Target, the ribonuclease VapC from Micrococcales: MDYPVILLDTNVLIAPPAVWPAGAVLGSSIISLAELQHGIRSSASEEIRRNRVHRLAVWRELMDWILFDEHAAESYGELAARVKRLRPQHARSKDIMIAAQAHSLGIPLMTRNARDFEWVEDVVEILEAGD

Starting nanobody: QVQLQESGGGLVQAGGSLRLSCAVSGSTSNILRMGWYRQAPGKQREFVASIRRNGGTKYRDSVKGRFTISRDNAKNTVYLQMNSLKPEDTAVYYCNAYALNRGGGSGTTDYWGQGTQVTVSS

The site on VapC combines a hydrophobic patch (V5, I66, L105 and I107), a polar flank (D69, H71 and E74) and exposed backbone along R60–L67 and H103–G106. All three of the starting nanobody's complementarity-determining loops (CDRs) reach it, and framework residues Y37 and F47 meet target H71. Both chains are numbered sequentially, with no antibody scheme.

Structures and outcomes are computed rather than measured, with each gain or loss in binding reflecting how a prediction model rates the variant's interface. Every trial applies its swaps to the best nanobody so far, called the baseline.

## Trial 1: Y98F + S106G

In CDR3, Y98 rests against target L105, while S106 only grazes target D64. The pair gives a predicted gain and becomes the baseline. F98 reaches target I66 and D69 as well as L105, and binder G106 lies loosely along target M63–W65. Elsewhere, binder R33 picks up target L105, and binder T108 forms a hydrogen bond to the backbone of target L67. A less polar ring and a more flexible loop may let CDR3 settle closer, but neither swap can be credited alone.

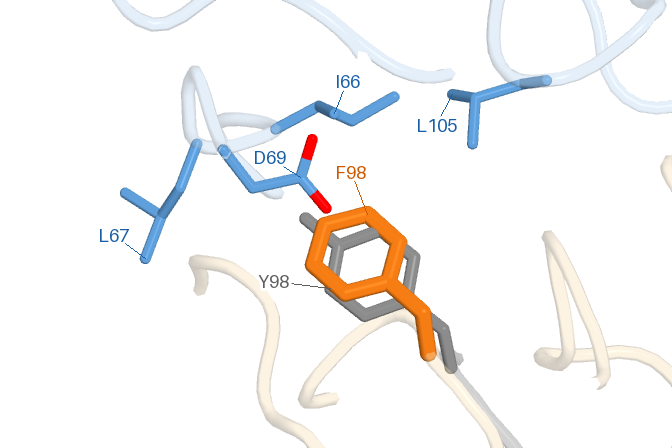
Y98F beside target I66, D69 and L105, with the old side chain in gray, the new one in orange and target residues in blue. In every panel, a dashed line is a polar contact in that particular model; the text follows the consensus of the predictions, so the two can differ.

## Trial 2: R33Y

R33 in CDR1 forms a salt bridge with target D69 and leans on target H71 and L105. Tyrosine brings a large predicted loss, and the swap is dropped. The variant cannot be placed reliably on the target. A neutral ring cannot replace arginine's charge pairing with D69, which is the likely cause.

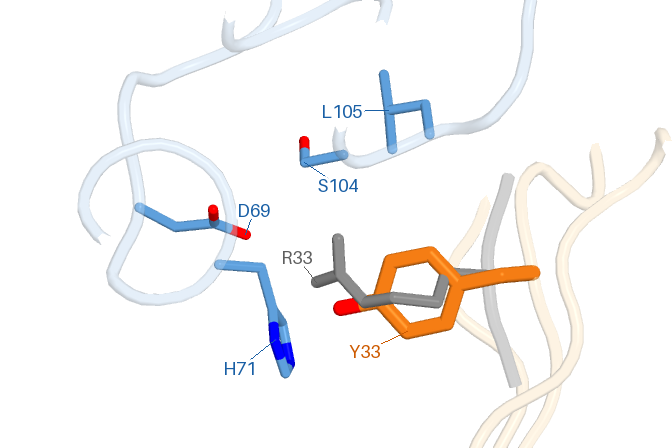
R33Y with target D69, H71, S104 and L105.

## Trial 3: F98R

The CDR3 ring of F98 lies against target I66, D69 and L105. A large predicted loss follows, so phenylalanine stays. No dependable arrangement of the complex emerges. Although arginine could in principle pair with D69, its charge is probably poorly accommodated between the hydrophobic I66 and L105.

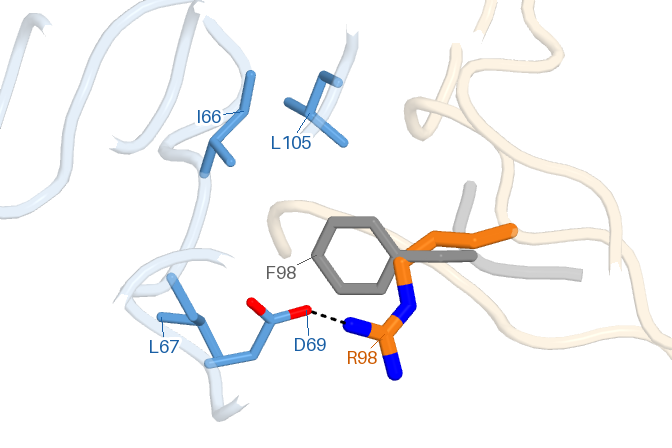
F98R near target I66, L67, D69 and L105.

## Trial 4: T108L

T108 in CDR3 touches target I66 and hydrogen-bonds through its hydroxyl to the backbone of target L67. The result is a large predicted loss, and the baseline is unchanged. The variant's position on the target is uncertain. Leucine removes the hydroxyl and adds bulk close to the target backbone, and either could be responsible.

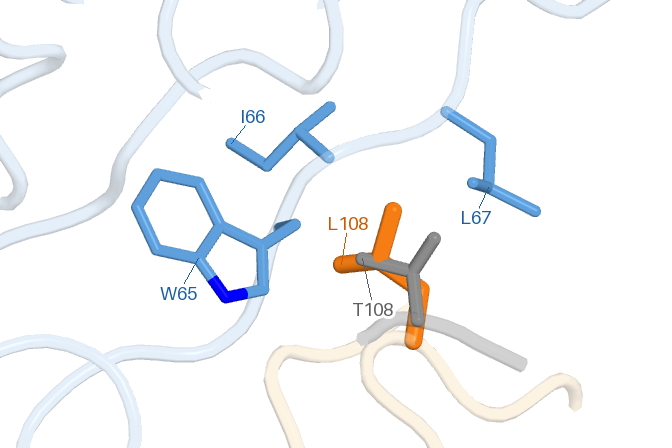
T108L alongside target W65, I66 and L67.

## Trial 5: L32M + F98H

L32 in CDR1 sits among target V5, I66 and L105, while F98 in CDR3 meets target I66, D69 and L105. Predicted binding is about the same, and the pair is not adopted. M32 keeps V5 and L105, but H98 only brushes D69 and L105. Binder R33 and R52 gain hydrogen bonds to target S104 and H103, respectively, while R33 leaves L105 and binder T108 loses its bond to target L67. The new polar contacts may offset what is lost.

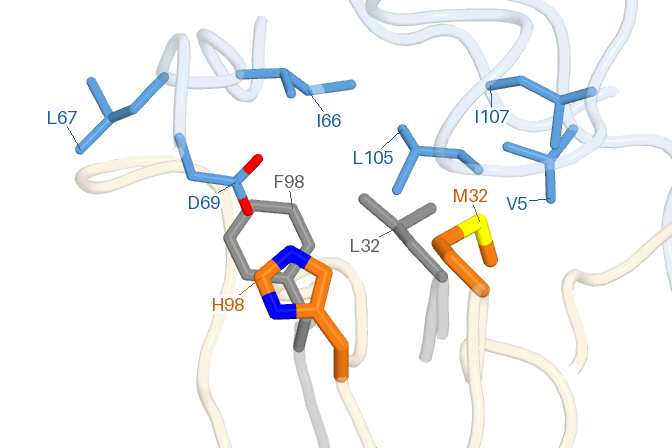
L32M + F98H with target V5, I66, D69 and L105.

## Trial 6: R52N

R52 in CDR2 hydrogen-bonds to the backbone of target H103 and stretches across target S104, L105 and G106. Asparagine yields a predicted gain and joins the baseline. N52 bonds to the backbone of S104 instead and still touches L105, although binder R33 loses its own contact with L105. A short, neutral amide may fit this stretch of backbone better than a long, charged side chain that has no salt-bridge partner.

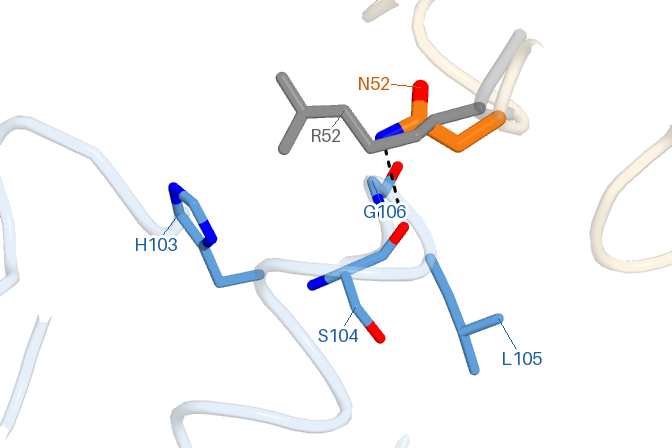
R52N beside target H103, S104, L105 and G106.

## Trial 7: R53M

The side chain of R53 in CDR2 lies over target V5 and I107 and hydrogen-bonds to the backbone of target Y3, while its own backbone pairs with that of target L105. This swap is rejected after a large predicted loss. The modelled complex is too uncertain to show new contacts. Methionine can mimic arginine's hydrocarbon stem but not its polar tip, which suggests that the bond to Y3, or the charge itself, matters.

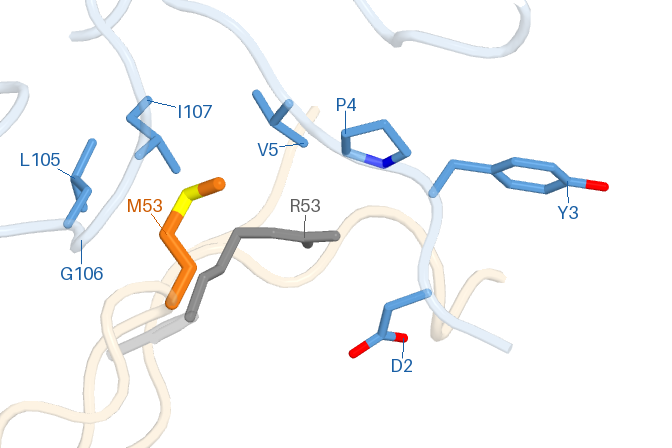
R53M, overlaid on the earlier design's pose, with target Y3, V5, L105 and I107.

## Trial 8: L32F

Binder L32 occupies the hydrophobic patch at target V5, I66 and L105. With phenylalanine there is a large predicted loss, so leucine is retained. The nanobody has no well-defined placement. Since flexible methionine is tolerated here in combination with F98H, the problem is probably the ring's width and rigidity.

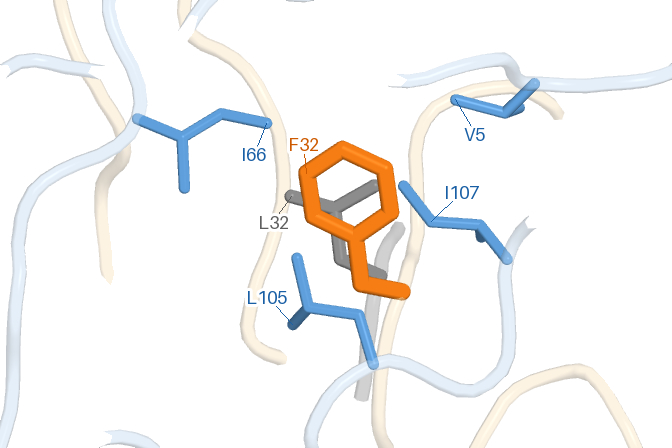
L32F among target V5, I66, L105 and I107.

## Trial 9: S29T

S29 in CDR1 makes only glancing contact with target Y3 and V5. Threonine leaves predicted binding essentially unchanged, and the baseline keeps serine. T29 sits more closely against Y3, but an extra methyl group at this edge of the site appears to add little.

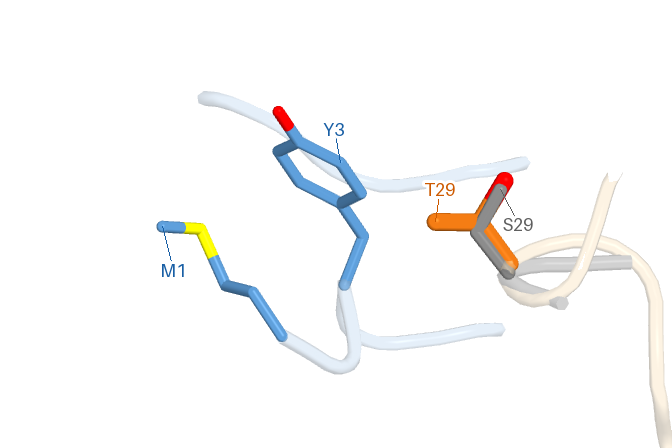
S29T next to target M1 and Y3.

## Trial 10: L32R + K58L

L32 in CDR1 contacts target V5, I66 and L105, and K58 in CDR2 forms a salt bridge with target E74. Together the swaps produce a large predicted loss and are discarded. The variant's contacts cannot be assigned with confidence. One swap puts a charge into a hydrophobic patch and the other removes a charge pair, so either or both could explain the result.

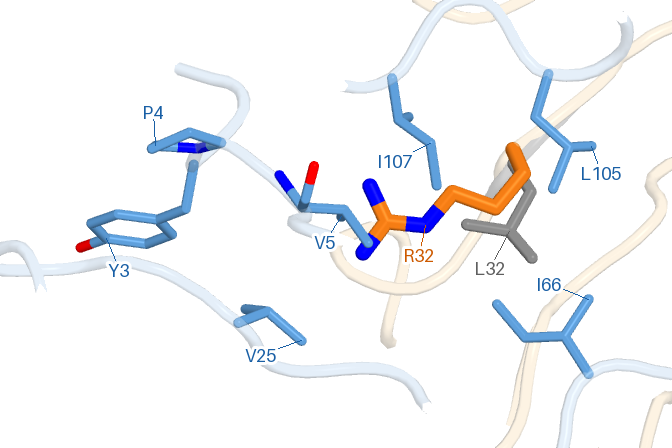
L32R, overlaid on the earlier design's pose, with target V5, V25, I66, L105 and I107.

## Trial 11: N52R + G106T

N52 in CDR2 bonds to the backbone of target S104 and touches target L105, while binder G106 in CDR3 skims target M63–W65. The outcome is a predicted loss, and neither swap is kept. R52 returns to its earlier bond with the backbone of target H103, and T106 only grazes W65. Binder R33 and F98 regain contact with target L105 and D69, respectively, and binder N54 pairs its backbone with that of target G106. These added contacts do not explain the loss. Undoing the favorable R52N swap probably contributes, while the effect of G106T is not isolated.

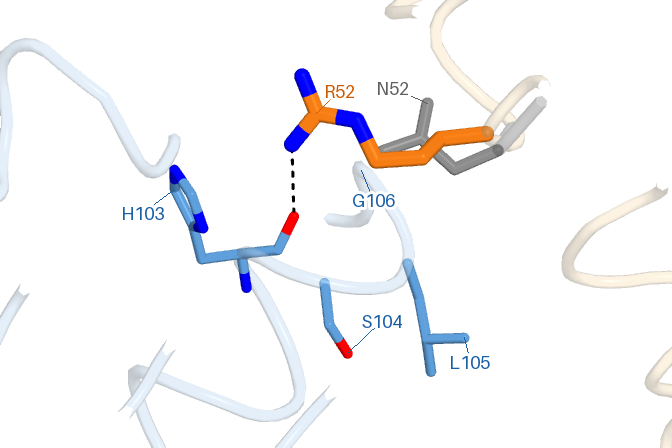
N52R with target H103, S104, L105 and G106.

## Trial 12: G107N

G107 in CDR3 has no side chain and lies just within reach of target D64 and W65. A predicted gain makes this variant the baseline. N107 now rests against target L67, and the backbone of neighboring binder G106 gains a hydrogen bond to target D64, while binder L100 loses contact with D64. The new side chain probably fills unused space beside L67 and may help align the loop with the target.

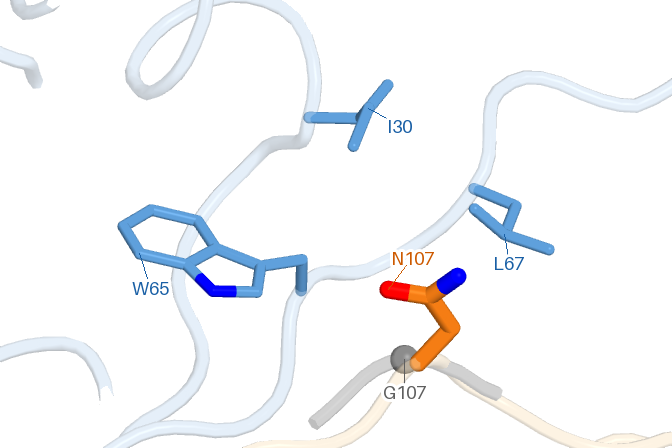
G107N near target I30, W65 and L67.

## Trial 13: L32F

This swap recurs on the baseline that now carries N107, where binder L32 still meets target V5, I66 and L105. It gives a large predicted loss and is set aside. Once more, no reliable complex is obtained. The change in CDR3 apparently makes no extra room for a ring at this CDR1 position.

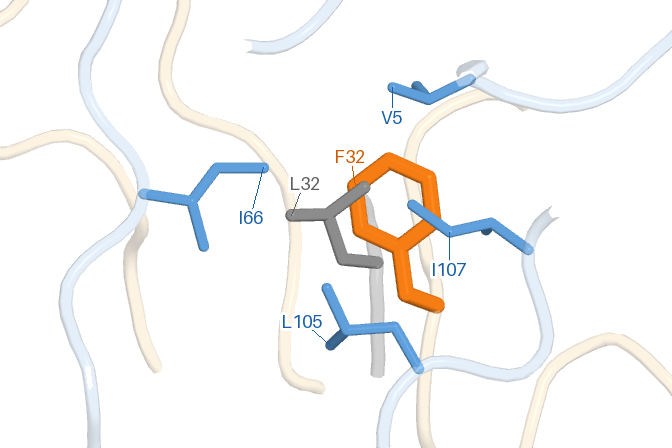
L32F with target V5, I66, L105 and I107.

## Trial 14: G104W + G106Y

In CDR3, G104 passes lightly over target R60–D64, and the backbone of binder G106 hydrogen-bonds to target D64 and W65. The two aromatic swaps bring a predicted loss, so both glycines remain. W104 makes only faint contact with R60 and D64. Y106 keeps the bond to W65 but loses the one to D64, while binder L100 regains contact with D64. The rings find little surface to cover and may restrict the loop's shape, though their separate effects are unknown.

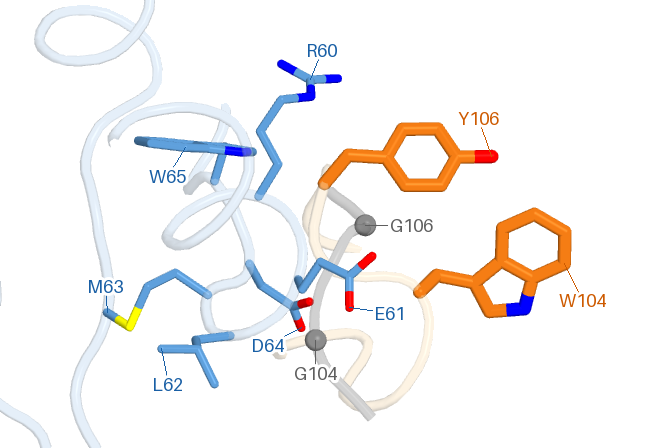
G104W + G106Y along target R60 to W65.

## Trial 15: R53G + G106R

R53 in CDR2 engages target Y3, V5, L105 and I107, while binder G106 in CDR3 bonds through its backbone to target D64 and W65. The predicted loss is large, and the baseline stands. How this variant would sit on the target is unresolved. Removing the R53 side chain is a plausible cause, given the result for R53M, but G106R may also contribute.

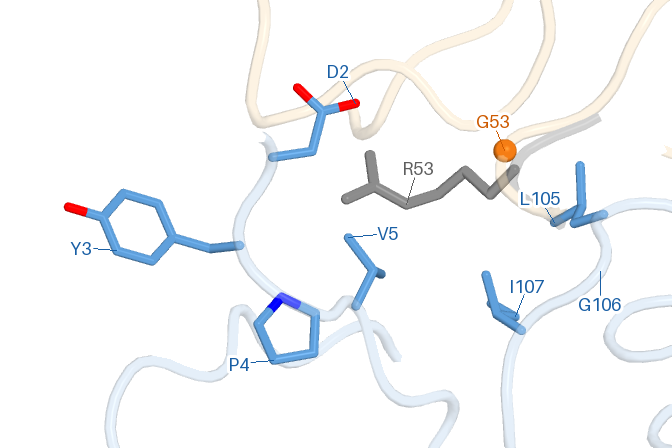
R53G, overlaid on the earlier design's pose, with target Y3, V5, L105 and I107.

## Trial 16: T108M

Binder T108 now pairs its backbone with that of target W65, besides touching target I66 and bonding to the backbone of target L67. Methionine causes a large predicted loss and is not carried forward. M108 lies against W65 and I66, but the hydrogen bonds at this position disappear. Binder L32 and F98 also lose I66, and binder G106 loses its bond to target D64. New contacts, from binder N52 to target H103 and G106 and from binder L100 to D64, do not compensate. As with leucine, a larger side chain lacking a hydroxyl seems to unseat CDR3.

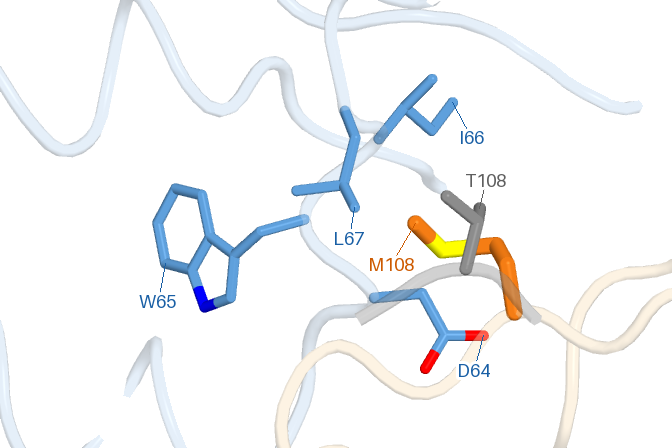
T108M beside target D64, W65, I66 and L67.

## Trial 17: T108S

Serine replaces the same CDR3 threonine, which contacts target I66 and bonds to the backbone of target W65 and L67. There is no appreciable predicted change, and threonine stays in the baseline. S108 preserves the hydrogen bonds while giving up the contact with I66. Taken with the leucine and methionine results, this suggests that small size and a hydroxyl matter more here than hydrophobic contact.

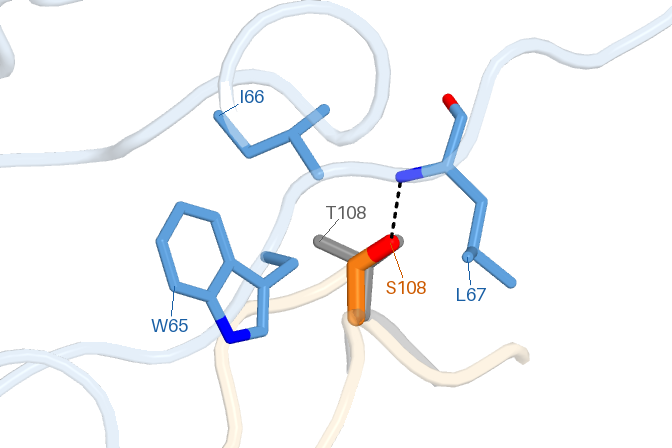
T108S with target W65, I66 and L67.

## Final design

The best design carries R52N + Y98F + S106G + G107N. It shows a large predicted gain over the starting nanobody, and its interface is modelled with confidence.

Final sequence: QVQLQESGGGLVQAGGSLRLSCAVSGSTSNILRMGWYRQAPGKQREFVASINRNGGTKYRDSVKGRFTISRDNAKNTVYLQMNSLKPEDTAVYYCNAFALNRGGGGNTTDYWGQGTQVTVSS

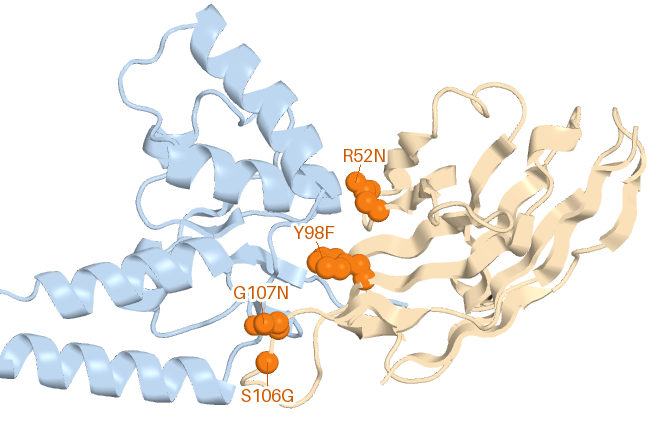
The whole final complex, with the target in pale blue, the binder in pale orange and the side chains that differ from the start as orange spheres.

## What the predictions favor

Over the hydrophobic patch of target V5, I66 and L105, the predictions favor leucine at binder position 32 and an uncharged ring at 98. Phenylalanine fills the latter role, although its gain is shared with S106G, and methionine at 32 with histidine at 98 does about as well. Phenylalanine at 32 and arginine at 98 are best avoided, and arginine at 32 is suspect from a paired trial.

Around the patch, the predictions favor keeping binder R33 opposite target D69, and binder R53 reaching across target V5 and I107 to the backbone of Y3. Position 52 does better with a short asparagine bonded to the backbone of target S104 than with arginine. The salt bridge from binder K58 to target E74 and the framework contacts with target H71 persist, but their contributions are not tested separately.

Along target D64–L67, the favored CDR3 lies close enough to hydrogen-bond through its backbone. It has glycines at binder positions 104 and 106, asparagine at 107 against target L67, and threonine or serine at 108 to offer a hydroxyl to the L67 backbone. Replacing both glycines with aromatic residues, or putting a larger hydrophobic side chain at 108, is predicted to weaken binding.